User: The target is Rof, a transcriptional antiterminator from Enterovibrio norvegicus. Its site mixes acidic, basic and greasy side chains, largely on strands, so a nanobody must cover hydrophobic surface without leaving buried charges unpaired.

Target: MIACDIHDYIEITCLYRIRVALTLKNGQVLDGIGTTTKTESMPSELNNPGLKRELLCFVLTHTPSGTMGRDESVEVDLMDILSMEALEENRHFSRIEF

Starting nanobody: QVQLQESGGGLVQAGGSLRLSCTTSGFIVRFSDLSWFRQAPGEEREFVGAIGAKEGITDYADSVKGRFTISRDNAKNTFYLQMNSLKTEDTAVYYCAKVKILISRERTTITDYWGQGTQVTVSS

Reply: Every structure and binding verdict here is computed, not measured. Numbering runs sequentially along each chain, with no antibody scheme.

User: Is the D112F mutant a stronger binder, a weaker one, or unchanged?

Reply: Weaker, by prediction. Binder Asp112 in CDR3 has no steady target partner, so contacts don't explain why the mutant lacks a reliable pose.

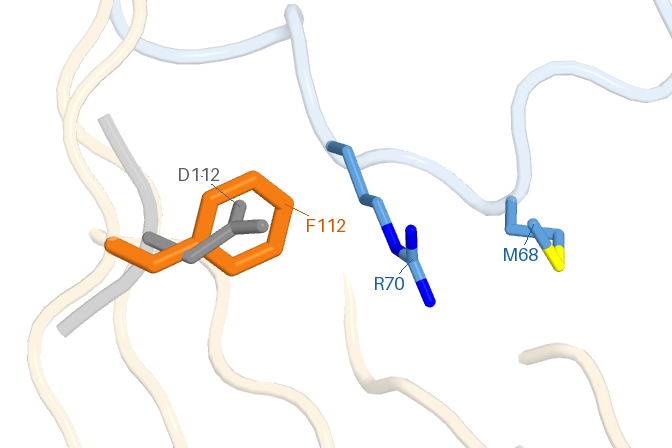
D112F near target Met68 and Arg70, with the old side chain gray, the new one orange and target residues blue. The close-ups each come from a single predicted structure, whose polar contacts are dashed; the discussion ignores those that don't recur across predictions.

User: Does F31Y+L102R favour binding or disfavour it?

Reply: It is predicted to disfavour it. Binder Phe31 rests on target Thr35, and binder Leu102 on target Leu55 and Glu75; afterwards no convincing complex forms. Charge may suit the Leu55 patch poorly, but neither replacement is isolated.

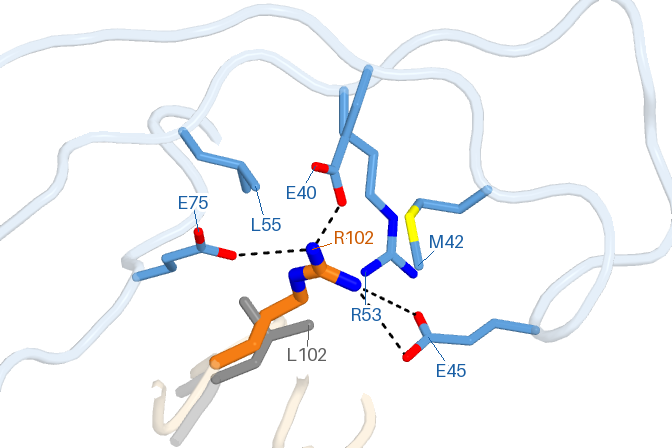
L102R near target Arg53, Leu55 and Glu75.

User: Does A50I bring stronger binding than the current lead?

Reply: No, modelled binding weakens and the pose becomes uncertain. Binder Ala50 in CDR2 makes no lasting target contact, so the added bulk may disturb the nanobody itself.

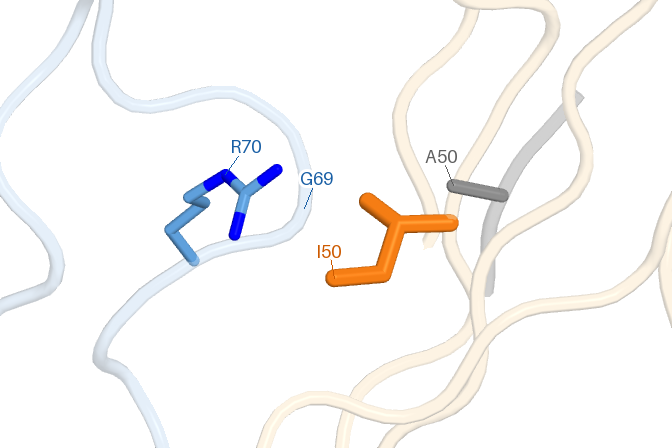
A50I near target Gly69 and Arg70.

User: Is A53P likely to strengthen binding?

Reply: No, it is expected to weaken it. Binder Ala53 touches target Val59 and hydrogen-bonds through its backbone to target Glu72. Proline lacks an amide hydrogen and constrains the loop, which could explain the unsettled pose.

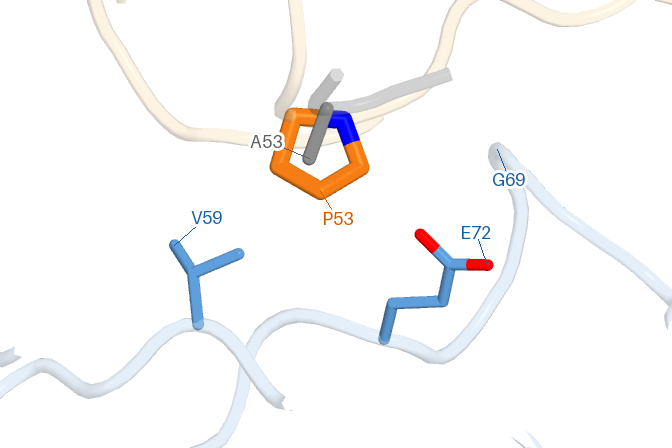
A53P near target Val59 and Glu72.

User: In what direction would D33T+A50D+I103F move binding?

Reply: Downward, in the prediction, with no dependable pose. In the current lead, binder Asp33 meets target Arg70, while binder Ile103 touches target Leu30 and Val74 and pairs backbones with Glu75 and Asp77. A ring might disrupt that pairing, though any of the replacements could be responsible.

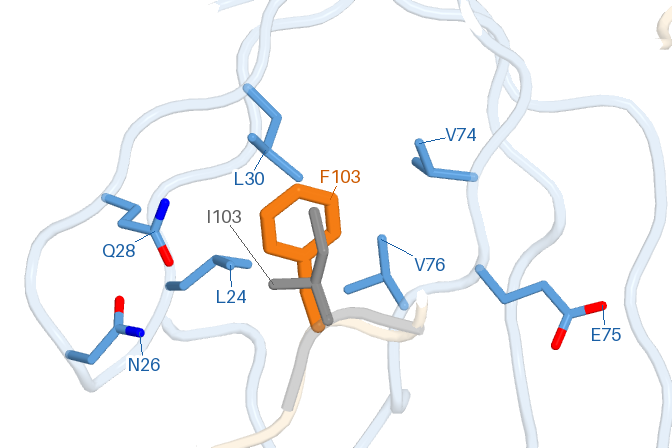
I103F near target Leu30, Val74 and Glu75.

User: Does D33N+L102T improve binding?

Reply: No, predicted binding worsens, and the mutant cannot be placed confidently. The binder gives up a negative charge beside target Arg70 and hydrophobic surface against target Leu55; either could matter.

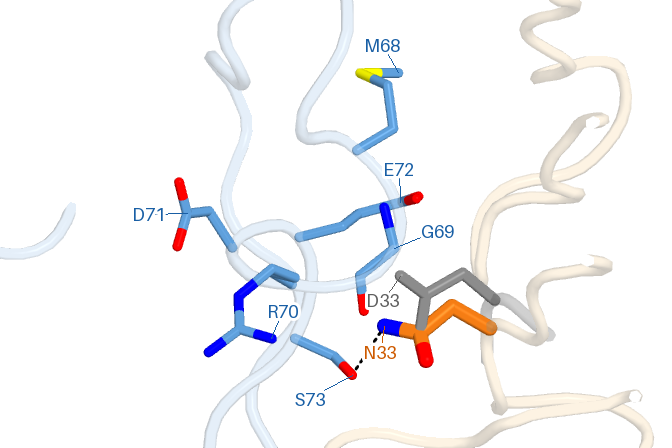
D33N near target Arg70, Asp71 and Glu72.

User: Where does F31D+R105G+T108V fall: stronger, weaker or unchanged?

Reply: Weaker, as computed, so the starting nanobody remains the current lead. There, binder Phe31 meets target Thr35, binder Arg105 lies against target Asp80 with a backbone hydrogen bond, and binder Thr108 grazes target Gln28. The mutant has no clear pose to show which change hurts.

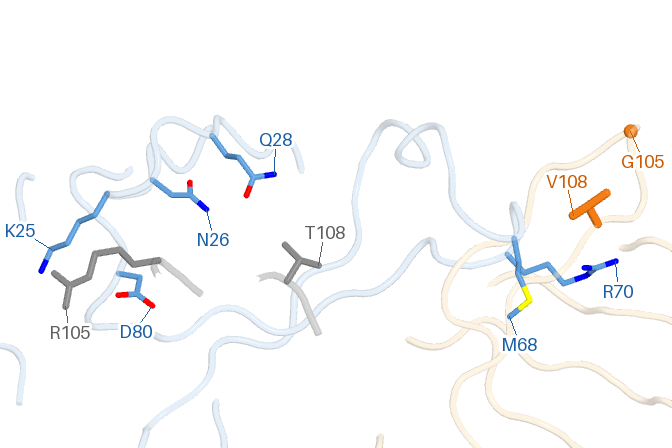
R105G+T108V laid onto the earlier pose, near target Lys25, Gln28 and Asp80.

User: Does F31D+E55R+E106G favour binding or disfavour it?

Reply: It favours predicted binding and becomes the current lead. Binder Asp31 keeps the contact with target Thr35. Two previously unengaged binder positions find partners: Arg55 forms a salt bridge with target Glu72, and the Gly106 backbone bonds to target Asp80.

The pose shifts, adding a hydrogen bond from binder Ser104 to target Asp77 and losing one from binder Lys98 to target Ser73. Removing glutamates near acidic patches plausibly helps, but no single replacement can take the credit.

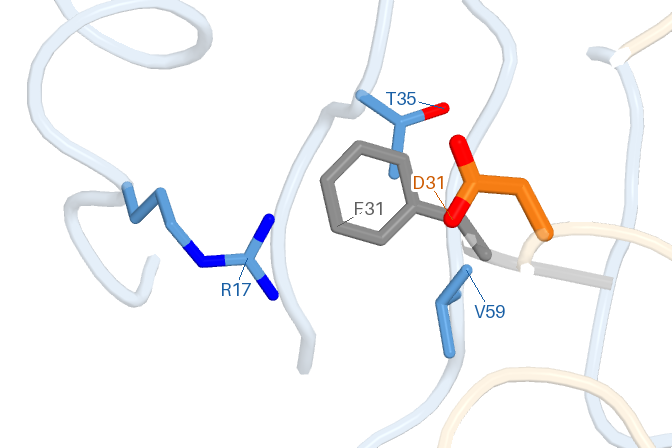
F31D near target Arg17, Thr35 and Val59.

User: Does D59E bring stronger binding than this lead?

Reply: No, computed binding weakens. Binder Asp59 touches target Met68, whereas glutamate finds no steady partner, and binder Asp33 loses contacts with target Arg70, Asp71 and Glu72. Charge is conserved, so the extra length seems responsible.

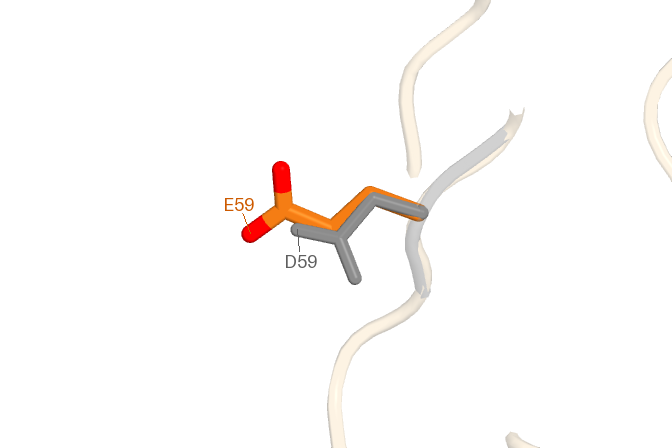
D59E with the old binder laid onto the new pose and no target residue close enough to draw.

User: Is L102F likely to strengthen binding?

Reply: No, it is predicted to weaken it greatly. Binder Leu102 fits against target Leu55 and Glu75, while phenylalanine yields no credible pose. The ring is probably too large.

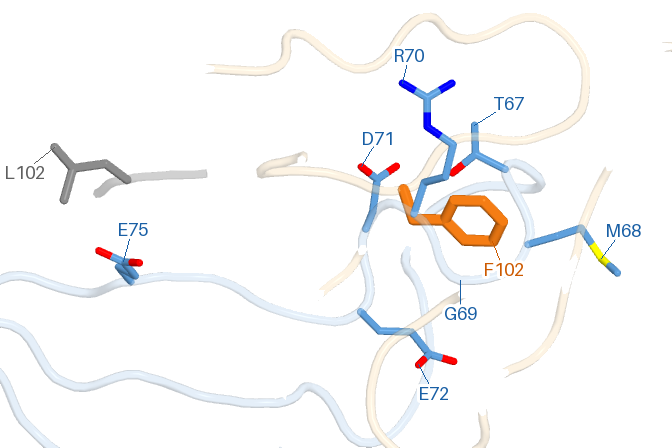
L102F laid onto the earlier pose, with target Met68, Arg70 and Glu75.

User: Which way would L102F+I103F move binding?

Reply: Sharply downward, as modelled, again without a trustworthy pose. Binder Ile103 now sits on target Leu24 while pairing with the target strand, and a second ring there fails to rescue the first.

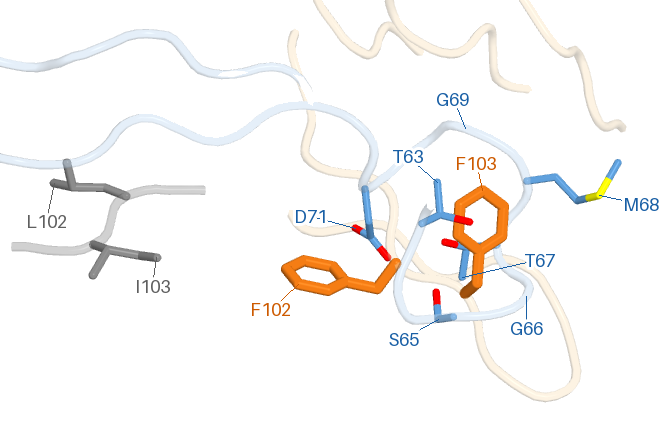
L102F+I103F laid onto the earlier pose, with target Thr67, Met68 and Asp71.

User: Does L102V improve binding?

Reply: Yes, by prediction, and it is carried forward. Binder Val102 keeps target Leu55 but drops Glu75 in this model, while binder Ser104 gains target Arg53. A compact, beta-branched hydrophobe may suit this strand-like stretch. Threonine has a similar shape, but it is polar and appears only alongside D33N.

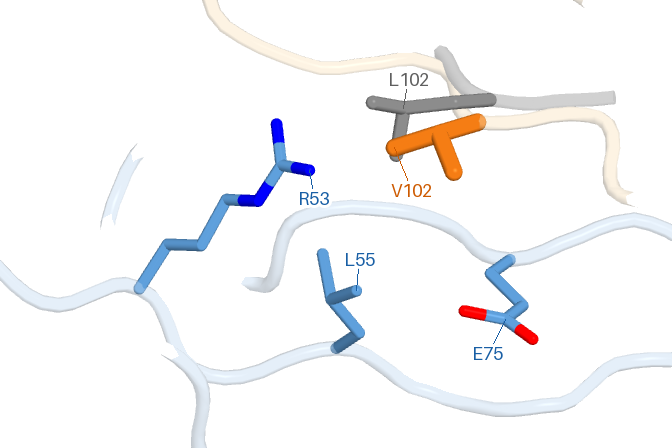
L102V near target Arg53, Leu55 and Glu75.

User: Is I103L stronger, weaker or unchanged?

Reply: Far weaker, the prediction says. Binder Ile103 contacts target Leu24 and pairs backbones with target Glu75 and Asp77; leucine leaves the pose unresolved. Since the two are isomers, branching probably matters here as well as greasiness.

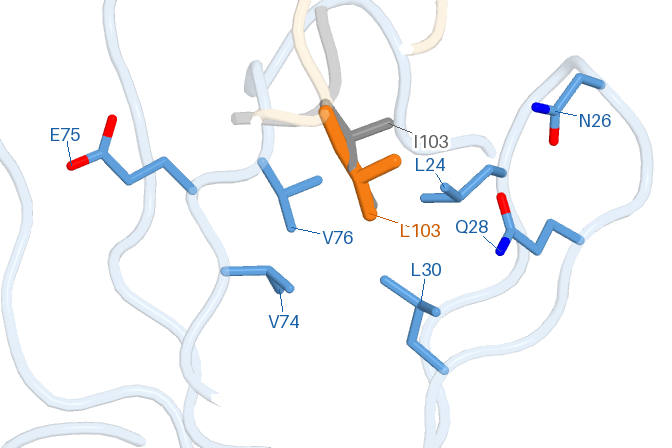
I103L near target Leu24, Val74 and Glu75.

User: Does K54L favour binding or disfavour it?

Reply: It strongly favours modelled binding and joins the current lead. Binder Lys54 in CDR2 lies on target Ile33 and Val59; leucine retains Val59, and a like-charge approach between binder Asp33 and target Glu72 disappears. The contacts hardly explain so large a gain, but leucine may avoid the cost of holding a charge against a hydrophobic patch.

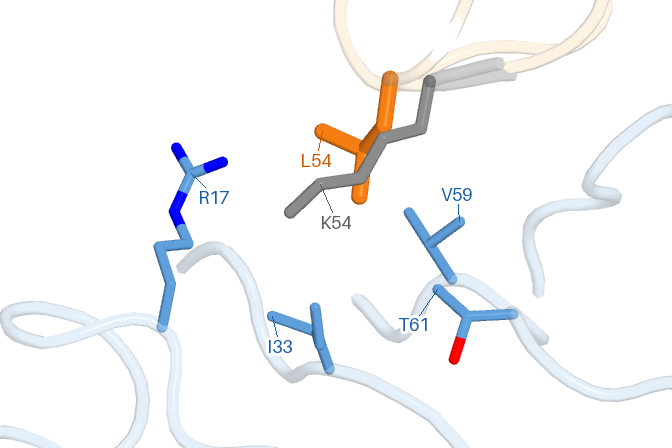
K54L near target Ile33, Val59 and Thr61.

User: Does R55T bring stronger binding?

Reply: No, predicted binding weakens. In the current lead, binder Arg55 forms a salt bridge with target Asp71 and bonds to the target Gly69 backbone. Threonine hydrogen-bonds to Asp71, but that apparently cannot replace arginine's charge and reach.

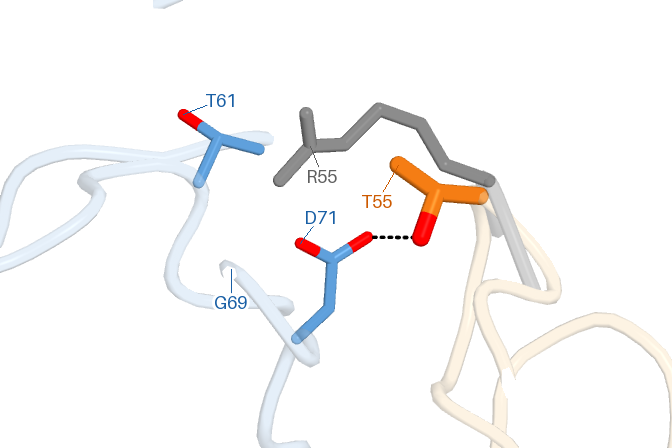
R55T near target Thr61, Gly69 and Asp71.

User: Is S104I likely to strengthen binding?

Reply: No, weaker binding is expected. Binder Ser104 hydrogen-bonds to target Arg53 and Asp77. Isoleucine trades those bonds for packing against target Met42, Leu55 and Asp77, while binder Val102 loses its hold on Leu55. The polar links seem worth more.

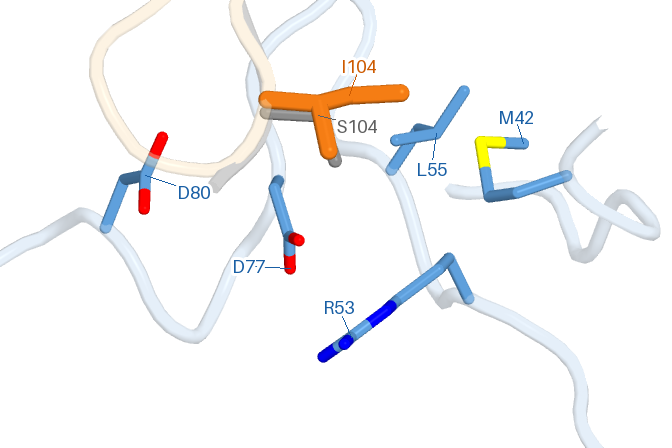
S104I near target Met42, Arg53, Leu55 and Asp77.

User: In what direction would D31N+K100R move binding?

Reply: Upward, as computed, and both replacements are kept. Binder Asn31 stays on target Thr35. Binder Lys100 forms a salt bridge with target Glu40, whereas arginine bridges both Glu40 and Glu75, despite nearby target Lys38 and Arg53. Its broad charged group may span the acids better, though its effect isn't separated from that of D31N.

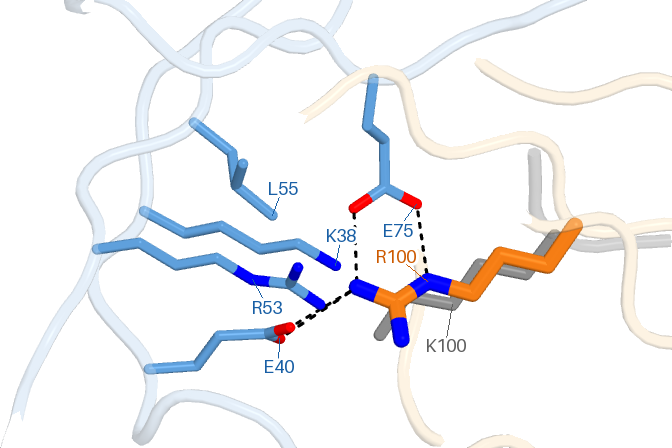
K100R near target Lys38, Glu40, Arg53 and Glu75.

User: Which design is best overall?

Reply: The one carrying F31N+K54L+E55R+K100R+L102V+E106G, predicted to bind far better than the start, with a confidently modelled interface.

Its sequence: QVQLQESGGGLVQAGGSLRLSCTTSGFIVRNSDLSWFRQAPGEEREFVGAIGALRGITDYADSVKGRFTISRDNAKNTFYLQMNSLKTEDTAVYYCAKVRIVISRGRTTITDYWGQGTQVTVSS

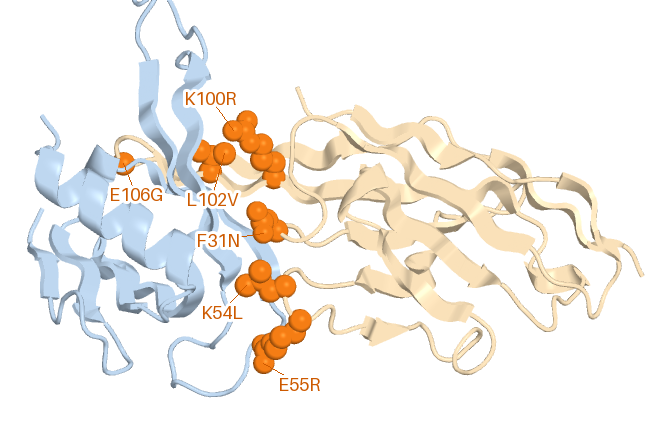
The final complex, with the target pale blue, the binder pale orange and side chains that differ from the start as orange spheres.

User: What does this target want from a binder?

Reply: The predictions favour a CDR3 whose Ile101 and Ile103 pair backbones with target Glu75 and Asp77. Along that stretch, the binder does best with compact valine at 102, isoleucine at 103 and a small hydrogen-bonding serine at 104. In CDR2, the predictions favour alanine at 53, leucine at 54 against target Ile33 and Val59, and arginine at 55 beside target Asp71. Binder Asn31, Arg100 and Gly106 are supported only in combinations.

They argue against a ring at binder position 102, leucine at 103, greasy bulk at 104 and proline at 53. Even binder positions with little target contact, such as 50, 59 and 112, are not free to change.